The target is a bacterial DUF3461 family protein.

Target sequence: MSDFPTLEELGVTSTEEVVRYSLSREAHLDVLKIHYKRRSGSLLAKSKKFHFRRGLNHSGEAKGEVNCTVQHVSPQLLLAIEELRSLMAERPIRKRAEIKKAIYEKLDNLDVVIDSKLQHLRQQLDDLD

Starting nanobody, numbered sequentially along the chain: QVQLQESGGGLVQAGSSLRLACAATGSISGISIMGWYRQAPGKQRGMVAIISSRGSTLYADSVKGRFTISRDNAKNTVYLQMNSLKPEDTATYYCHAFIVYRDRPYLASNNYWGQGTQVTVSS

Co-folded model of the target and the binder:
């Protein structure tokens, strides 16, 4: 299960590579720009833009409304921004979880090595008889 | 076509609770996000709460802790539980559905609105 389903729907699948995001408006569209880490040796920063149309509110009945149309921000964009805020806030916690996982893997490897050495020593004892 | 039918509005005193419901009918496959917006006289229509088909929610700051949005995907119905109502919550509440089409959905979206239900909170 994805922690960031809206970002996945947009095609943002390498969430650990996201460095920052920005919002802007181009003509009639809201623009979400996501900046990614660049690998050492790359000459180009990597980013992707996503464009969102604003929805139109109903302008009311034919004669009853003074303000005919009110635009609203795409709900997909709103959820994506909330997920990006969570992603940025989780960075220290996610790094801790990665470190913790690596430590458990090392402990498991040590357990295997220790068991192997113990078994070898026990065999040496048995061989003396 | 998607049709949205709101219910549950009314006149209540401050501090009371109301529960709004919105049922979606018609071509309802692919409804990705449902929610509630409200518009007071002389104001712009604004988001109150939204909920995705996967259960992600977002609330306007003014209603956090007081309002709860929920969704029954089997019935294609969204609910807004409004507690501790204030006169400032007085508005027409509109149900909203947002459909994201699978083939390139991020920028090709459809928005559907209900007719609105009035919520009036007297002091």
């Amino acid at each position: 299960m994805s922690d960031f389903p809206t970002l996945e729907e947009l095609g943002v699948t390498s969430t650990e590579e996201v460095v920052r995001y920005s919002l802007s408006r181009e003509a009639h569209l809201d623009v979400l720009k996501i900046h990614y880490k660049r690998r050492s040796g790359s000459l180009l920063a990597k980013s992707k833009k996503f464009h969102f149309r604003r929805g139109l509110n109903h302008s009311g009945e034919a004669k009853g409304e003074v303000n005919c149309t009110v635009q609203h921000v795409s709900p997909q964009l709103l959820l994506a921004i909330e997920e990006l805020r969570s992603l940025m806030a989780e960075r220290p916690i996610r790094k801790r979880a990665e470190i913790k996982k690596a430590i458990y893997e090392k402990l498991d490897n040590l357990d295997v090595v220790i068991d192997s050495k113990l078994q070898h020593l026990r065999q040496q004892l048995d061989d003396l008889d | 076509q998607v049709q949205l039918q709101e219910s549950g509005g009314g006149l209540v005193q401050a501090g009371s609770s109301l529960r709004l419901a919105c049922a979606a009918t018609g071509s309802i496959s692919g409804i990705s996000i449902m929610g509630w917006y409200r518009q007071a006289p002389g104001k712009q229509r604004g988001m109150v709460a939204i909920i995705s088909s996967r259960g992600s929610t977002l609330y306007a700051d003014s209603v956090k802790g007081r309002f709860t949005i929920s969704r029954d995907n089997a019935k294609n119905t969204v609910y807004l539980q409004m507690n501790s109502l204030k006169p400032e919550d007085t508005a027409t509440y509109y149900c909203h559905a947002f459909i994201v089409y699978r083939d390139r959905p991020y920028l090709a979206s459809n928005n559907y609105w209900g007719q609105g239900t009035q919520v009036t909170v007297s002091s």

All structures and binding effects described here were predicted by computation, and none was measured.

The first design made the swaps Thr57→Trp in the nanobody's CDR2 and Asn110→Asp in CDR3, and it was predicted to bind more tightly than the start. Neither original residue had a steady contact, whereas Trp57 grazed target Leu79 and Glu82, and Asp110 grazed target His58. Binder Arg54 and Ser56 also settled against target Glu9 and Leu79, respectively, although binder Trp113 lost a hydrogen bond to the target backbone. The benefit may therefore have been indirect. Both swaps were carried forward in the running best.

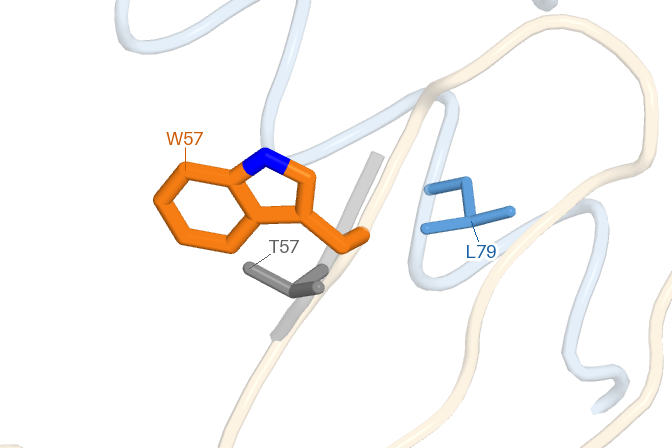
Thr57→Trp beside target Leu79, with the old side chain gray, the new one orange and the target blue. These views use one predicted model apiece and draw its polar contacts as dashes; only those that persist from model to model count as bonds in the text.

With Ser56→Arg in CDR2 and Arg102→Gly in CDR3, the nanobody was far less likely to bind, by the model. Ser56 had rested on target Leu79 and hydrogen-bonded to Glu83, while Arg102 had no steady partner. No reliable pose emerged to show which swap was responsible, and the pair was dropped.

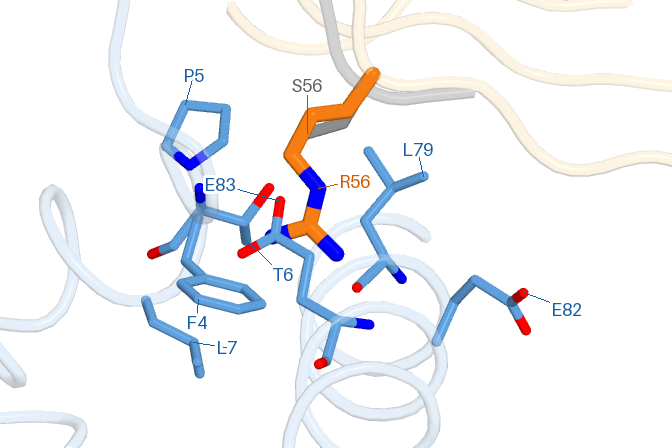
Ser56→Arg, overlaid on the earlier pose near target Pro5, Leu79 and Glu83.

Tyr106→Phe and Tyr112→Leu, both in CDR3, gave a design predicted to bind more weakly than the running best. Phe106 lay against target Phe52 just as the tyrosine had, and position 112 had no lasting contact before or after. The contacts did not explain the loss, and both tyrosines stayed.

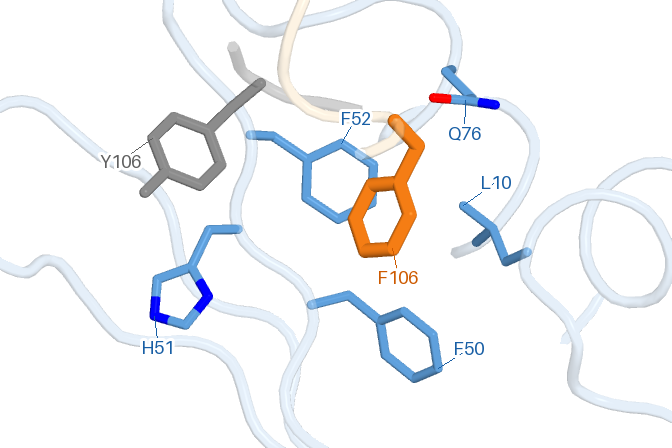
Tyr106→Phe near target Phe50, His51 and Phe52.

The next design combined Arg54→Glu in CDR2 with Asn111→Ser in CDR3. The model found it much less likely to bind and could not place it with confidence. Arg54 had leaned on target Pro5 and Glu9 and formed a salt bridge with Glu8, so a negative charge there was plausibly repelled. Asn111 had only brushed target Gly55 and Leu56, but its replacement may also have mattered. Neither swap was kept.

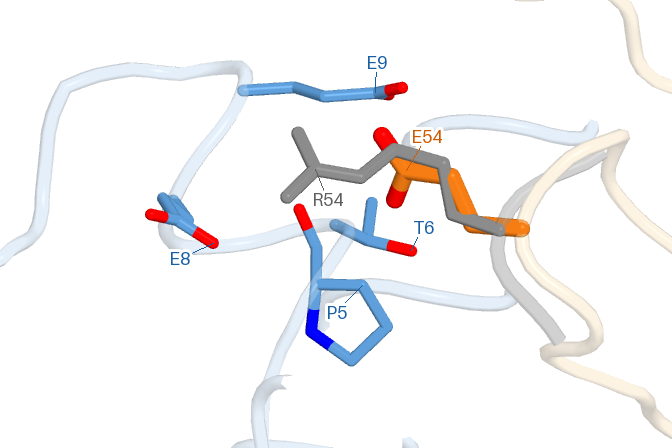
Arg54→Glu, overlaid on the earlier pose near target Pro5, Glu8 and Glu9.

A design carrying Phe98→Met and Asn111→Val in CDR3 was predicted to bind far more weakly and was set aside. Met98 still met target Pro75 and Gln76, while Val111 lost the asparagine's faint contacts. Aromatic rings stack well on proline, so a flexible methionine may have been a poor substitute, though the two swaps were not separated.

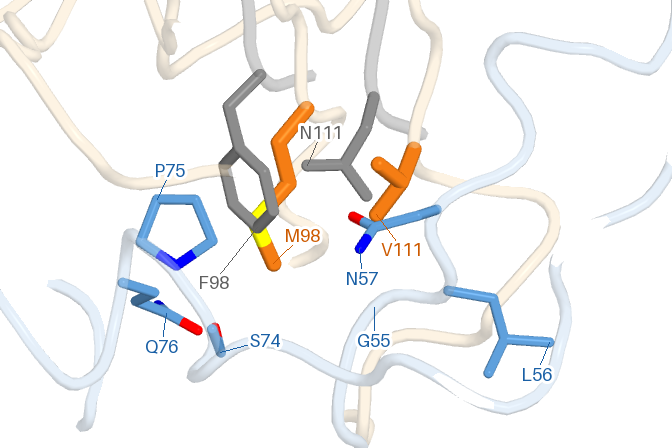
Phe98→Met and Asn111→Val with target Gly55, Leu56, Pro75 and Gln76.

Ile50→Leu and Ser56→Tyr, both in CDR2, made binding far less likely, by the model. Ile50 had sat on a hydrophobic patch of target helix formed by Pro75, Leu78 and Leu79. Altered branching there, or a bulky ring replacing the serine bonded to target Glu83, could have spoiled the fit, but there was no dependable pose to check. The running best stood.

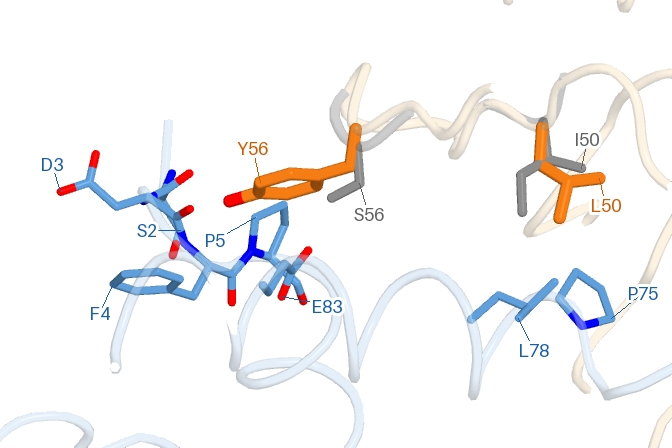
Ile50→Leu and Ser56→Tyr, overlaid on the earlier pose near target Pro5, Pro75, Leu78 and Glu83.

When Arg54→Phe in CDR2 was paired with Phe98→Ile in CDR3, the model rated the design much less likely to bind. Its placement was uncertain, but phenylalanine could not have kept the salt bridge to target Glu8, and isoleucine offered no flat ring to target Pro75 and Gln76. Either loss might have mattered, and both swaps were discarded.

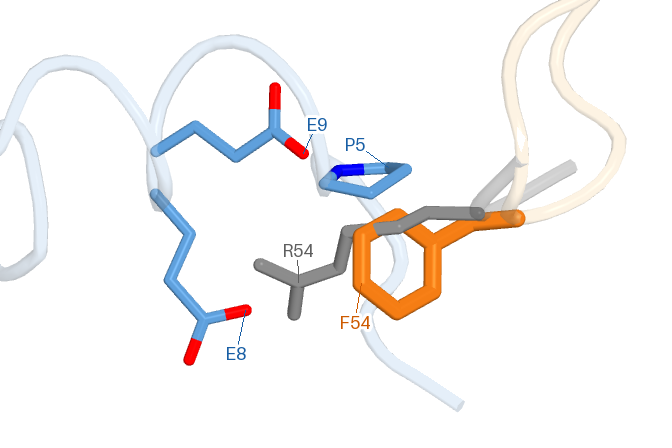
Arg54→Phe, overlaid on the earlier pose beside target Pro5, Glu8 and Glu9.

Arg54→Met in CDR2 came with Ser109→Tyr in CDR3, and the design was predicted to bind more weakly. Met54 kept contact with target Pro5 but gave up Glu8 and Glu9. Unlike the serine, Tyr109 reached target Arg53, lying against it and hydrogen-bonding to its backbone. These additions apparently did not make up for the lost charge pairing, and the design was not adopted.

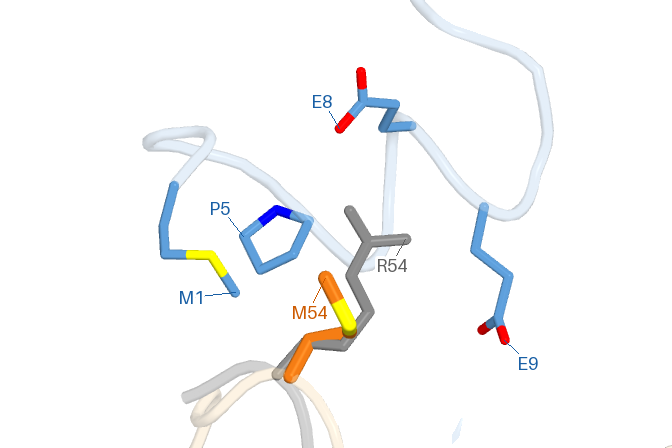
Arg54→Met with target Pro5, Glu8 and Glu9.

The CDR3 swaps Pro105→Ile and Tyr112→Phe left the nanobody far less likely to bind, by the model, and were dropped. Neither original residue had held a steady contact, and the variant had no trustworthy pose, so contacts offered no explanation. The proline or the tyrosine hydroxyl may have helped to shape the loop.

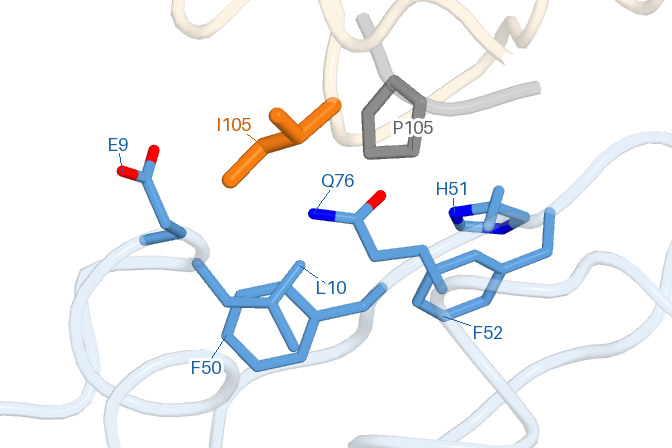
Pro105→Ile with target Glu9, Leu10 and Phe52.

Ser52→Met in CDR2 and Pro105→Leu in CDR3 produced a design predicted to bind more weakly. Ser52 had skimmed target Leu79, whereas Met52 pressed against Leu78 and Glu82, and Leu105 just reached target Glu9. The nanobody sat in a different pose, however, so these contacts may have come at the cost of a better overall fit. The running best was unchanged.

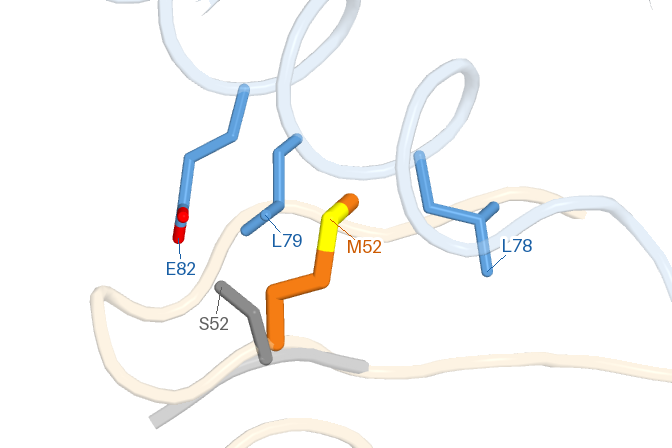
Ser52→Met near target Leu78, Leu79 and Glu82, with the old binder overlaid on the new pose.

With Phe98→Pro and Val100→Pro in CDR3, the nanobody was predicted to bind far more weakly. Pro98 retained target Pro75 but lost Gln76, which position 100 still touched lightly. The pose shifted, bringing binder Arg45 onto target Asn57 and binder Tyr101 onto target Leu10. Loss of the aromatic ring was a plausible cause, as was strain from closely spaced prolines. The pair was rejected.

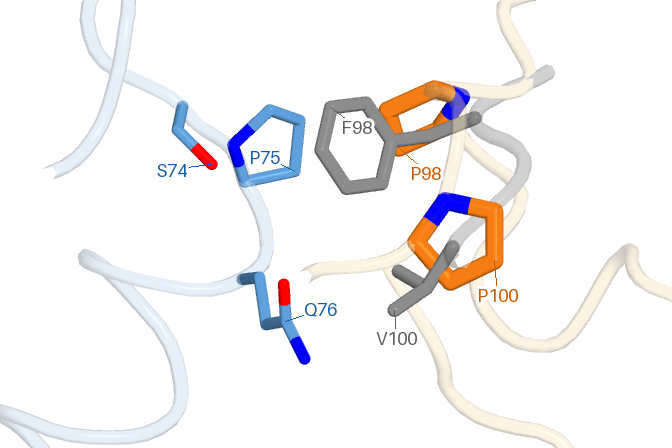
Phe98→Pro and Val100→Pro beside target Ser74, Pro75 and Gln76.

Another design joined Ile33→Thr in CDR1 to Tyr112→Phe in CDR3. By the model it was much less likely to bind, and no clear pose was found. Ile33 had covered target Pro75, Gln76 and Leu79, a largely nonpolar surface probably less suited to threonine. Tyr112 had no steady contact, yet every design that changed it fared worse, so its role remained open. Neither swap was retained.

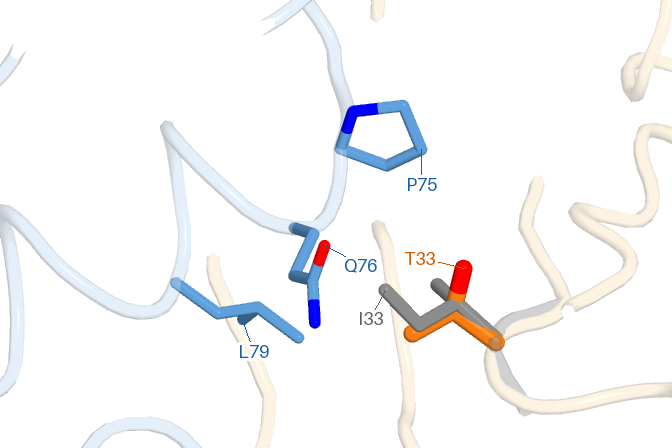
Ile33→Thr, overlaid on the earlier pose near target Pro75, Gln76 and Leu79.

Leu58→Val in CDR2 and Asp110→Val in CDR3 left predicted binding about the same. Position 58 kept target Glu82 and traded Leu78 for Leu79, while position 110 lost its light touch on target His58. Binder Met47 took up target Leu78, and binder Ser56 no longer rested on Leu79. These exchanges seemed to cancel, and the running best stayed.

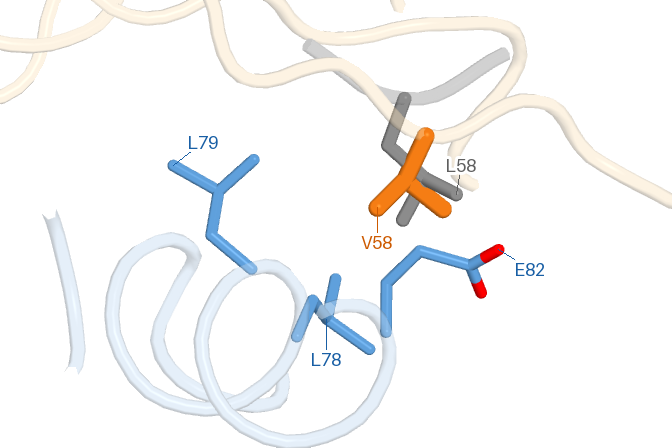
Leu58→Val with target Leu78, Leu79 and Glu82.

Ser56→Arg in CDR2 came with Val100→Pro in CDR3, and the design was predicted to bind more tightly. Arg56 replaced the serine's hydrogen bond to target Glu83 with a salt bridge, and its long side chain lay against Pro5, Leu79 and Glu83. Pro100 only brushed target Gln76, as valine had. Elsewhere, binder Asp103 gained a salt bridge to target Arg53, and binder Leu107 met target Phe50 and formed a backbone hydrogen bond with His51. Binder Arg54 stopped packing against target Glu9 but paired with its charge.

The proline may have steadied CDR3 against the target's strand while the arginine complemented the acidic helix. Each swap had appeared in a much poorer design, which suggested that their earlier partners, Arg102→Gly and Phe98→Pro, or those particular combinations, had caused the trouble. This design became the running best.

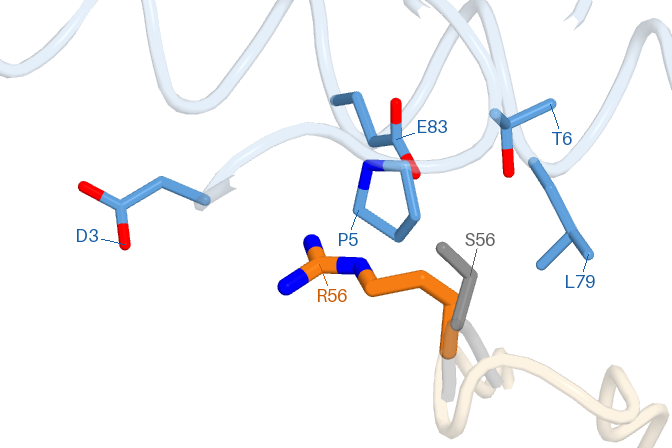
Ser56→Arg with target Pro5, Leu79 and Glu83.

His96→Val and Phe98→Ile in CDR3 gave a design predicted to bind more weakly than the new running best. Both positions still met target Pro75, but Ile98 lost Gln76. The pose shifted, giving binder Ser32 and Tyr37 new hydrogen bonds while breaking the salt bridges from binder Arg54 to target Glu9 and from binder Asp103 to target Arg53. The original rings may have held the nanobody at a better angle, and both were kept.

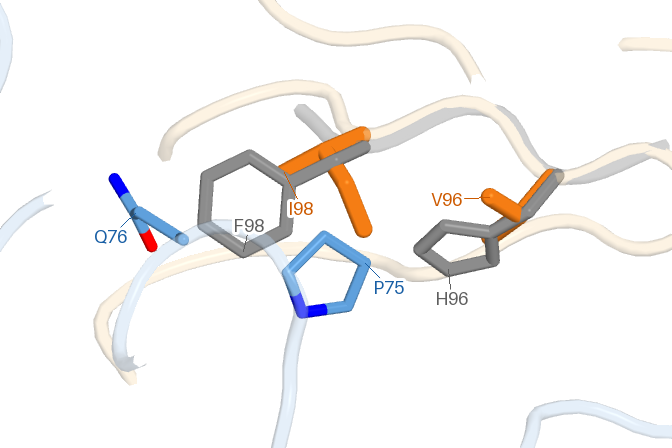
His96→Val and Phe98→Ile beside target Pro75 and Gln76.

After Ile50→Leu in CDR2 and Ala108→Ile in CDR3, the nanobody was predicted to bind more weakly. Leu50 held target Pro75 and Leu78 but lost Leu79. Ile108 pressed on target Arg53, which alanine had only grazed, and perhaps displaced binder Asp103, whose salt bridge disappeared. Binder Arg54 also lost its bridge to target Glu9, and binder Arg56 left target Pro5 while gaining a hydrogen bond to Ser86. Both swaps were dropped.

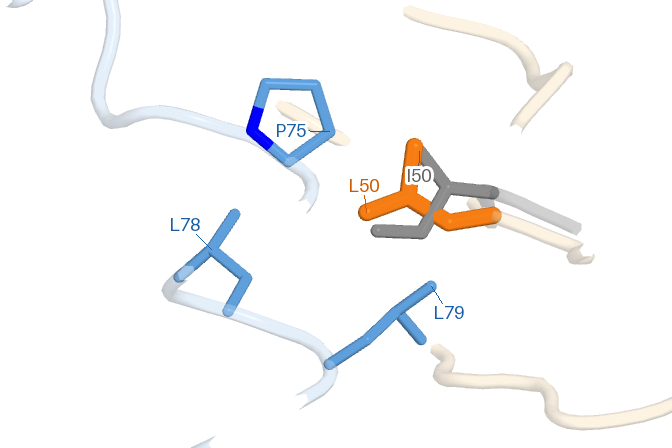
Ile50→Leu with target Pro75, Leu78 and Leu79.

The best design overall carried Ser56→Arg, Thr57→Trp, Val100→Pro and Asn110→Asp. It was predicted to bind far more tightly than the start, with a confidently modelled interface.

Final sequence: QVQLQESGGGLVQAGSSLRLACAATGSISGISIMGWYRQAPGKQRGMVAIISSRGRWLYADSVKGRFTISRDNAKNTVYLQMNSLKPEDTATYYCHAFIPYRDRPYLASDNYWGQGTQVTVSS

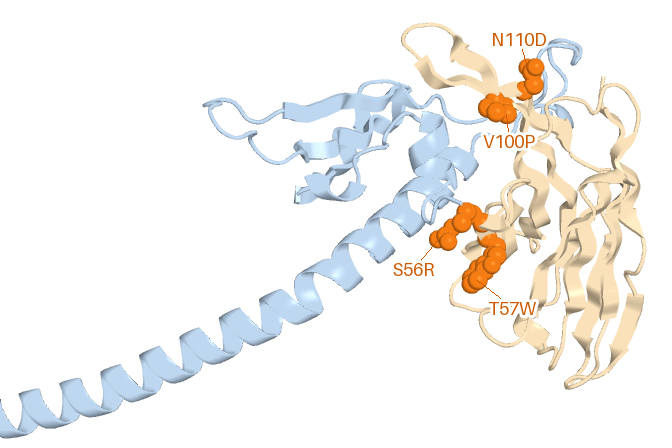
The final complex, with the target pale blue, the binder pale orange and side chains that differ from the start as orange spheres.

The predictions favored a binder that covered the target's Pro75, Gln76, Leu78 and Leu79 with aliphatic side chains at binder positions 33, 50 and 58 and with the rings of His96 and Phe98. Around this core they favored complementary charges: binder Arg54 for target Glu8 and Glu9, binder Arg56 for target Glu83, and binder Asp103 for target Arg53. The large side chains of binder Tyr106 and Leu107 extended the interface along target Phe50 to Arg53, possibly helped by Pro100, while binder Asn111 and Trp113 met target His72.

Since swaps came in pairs, the warnings for single positions remained inferences. The predictions disfavored designs that removed the binder's positive charge at 54, the ring at 98 or the isoleucines at 33 and 50, as well as those that replaced Arg102, Pro105, Asn111 or Tyr112. Added contacts did not pay when existing salt bridges were lost.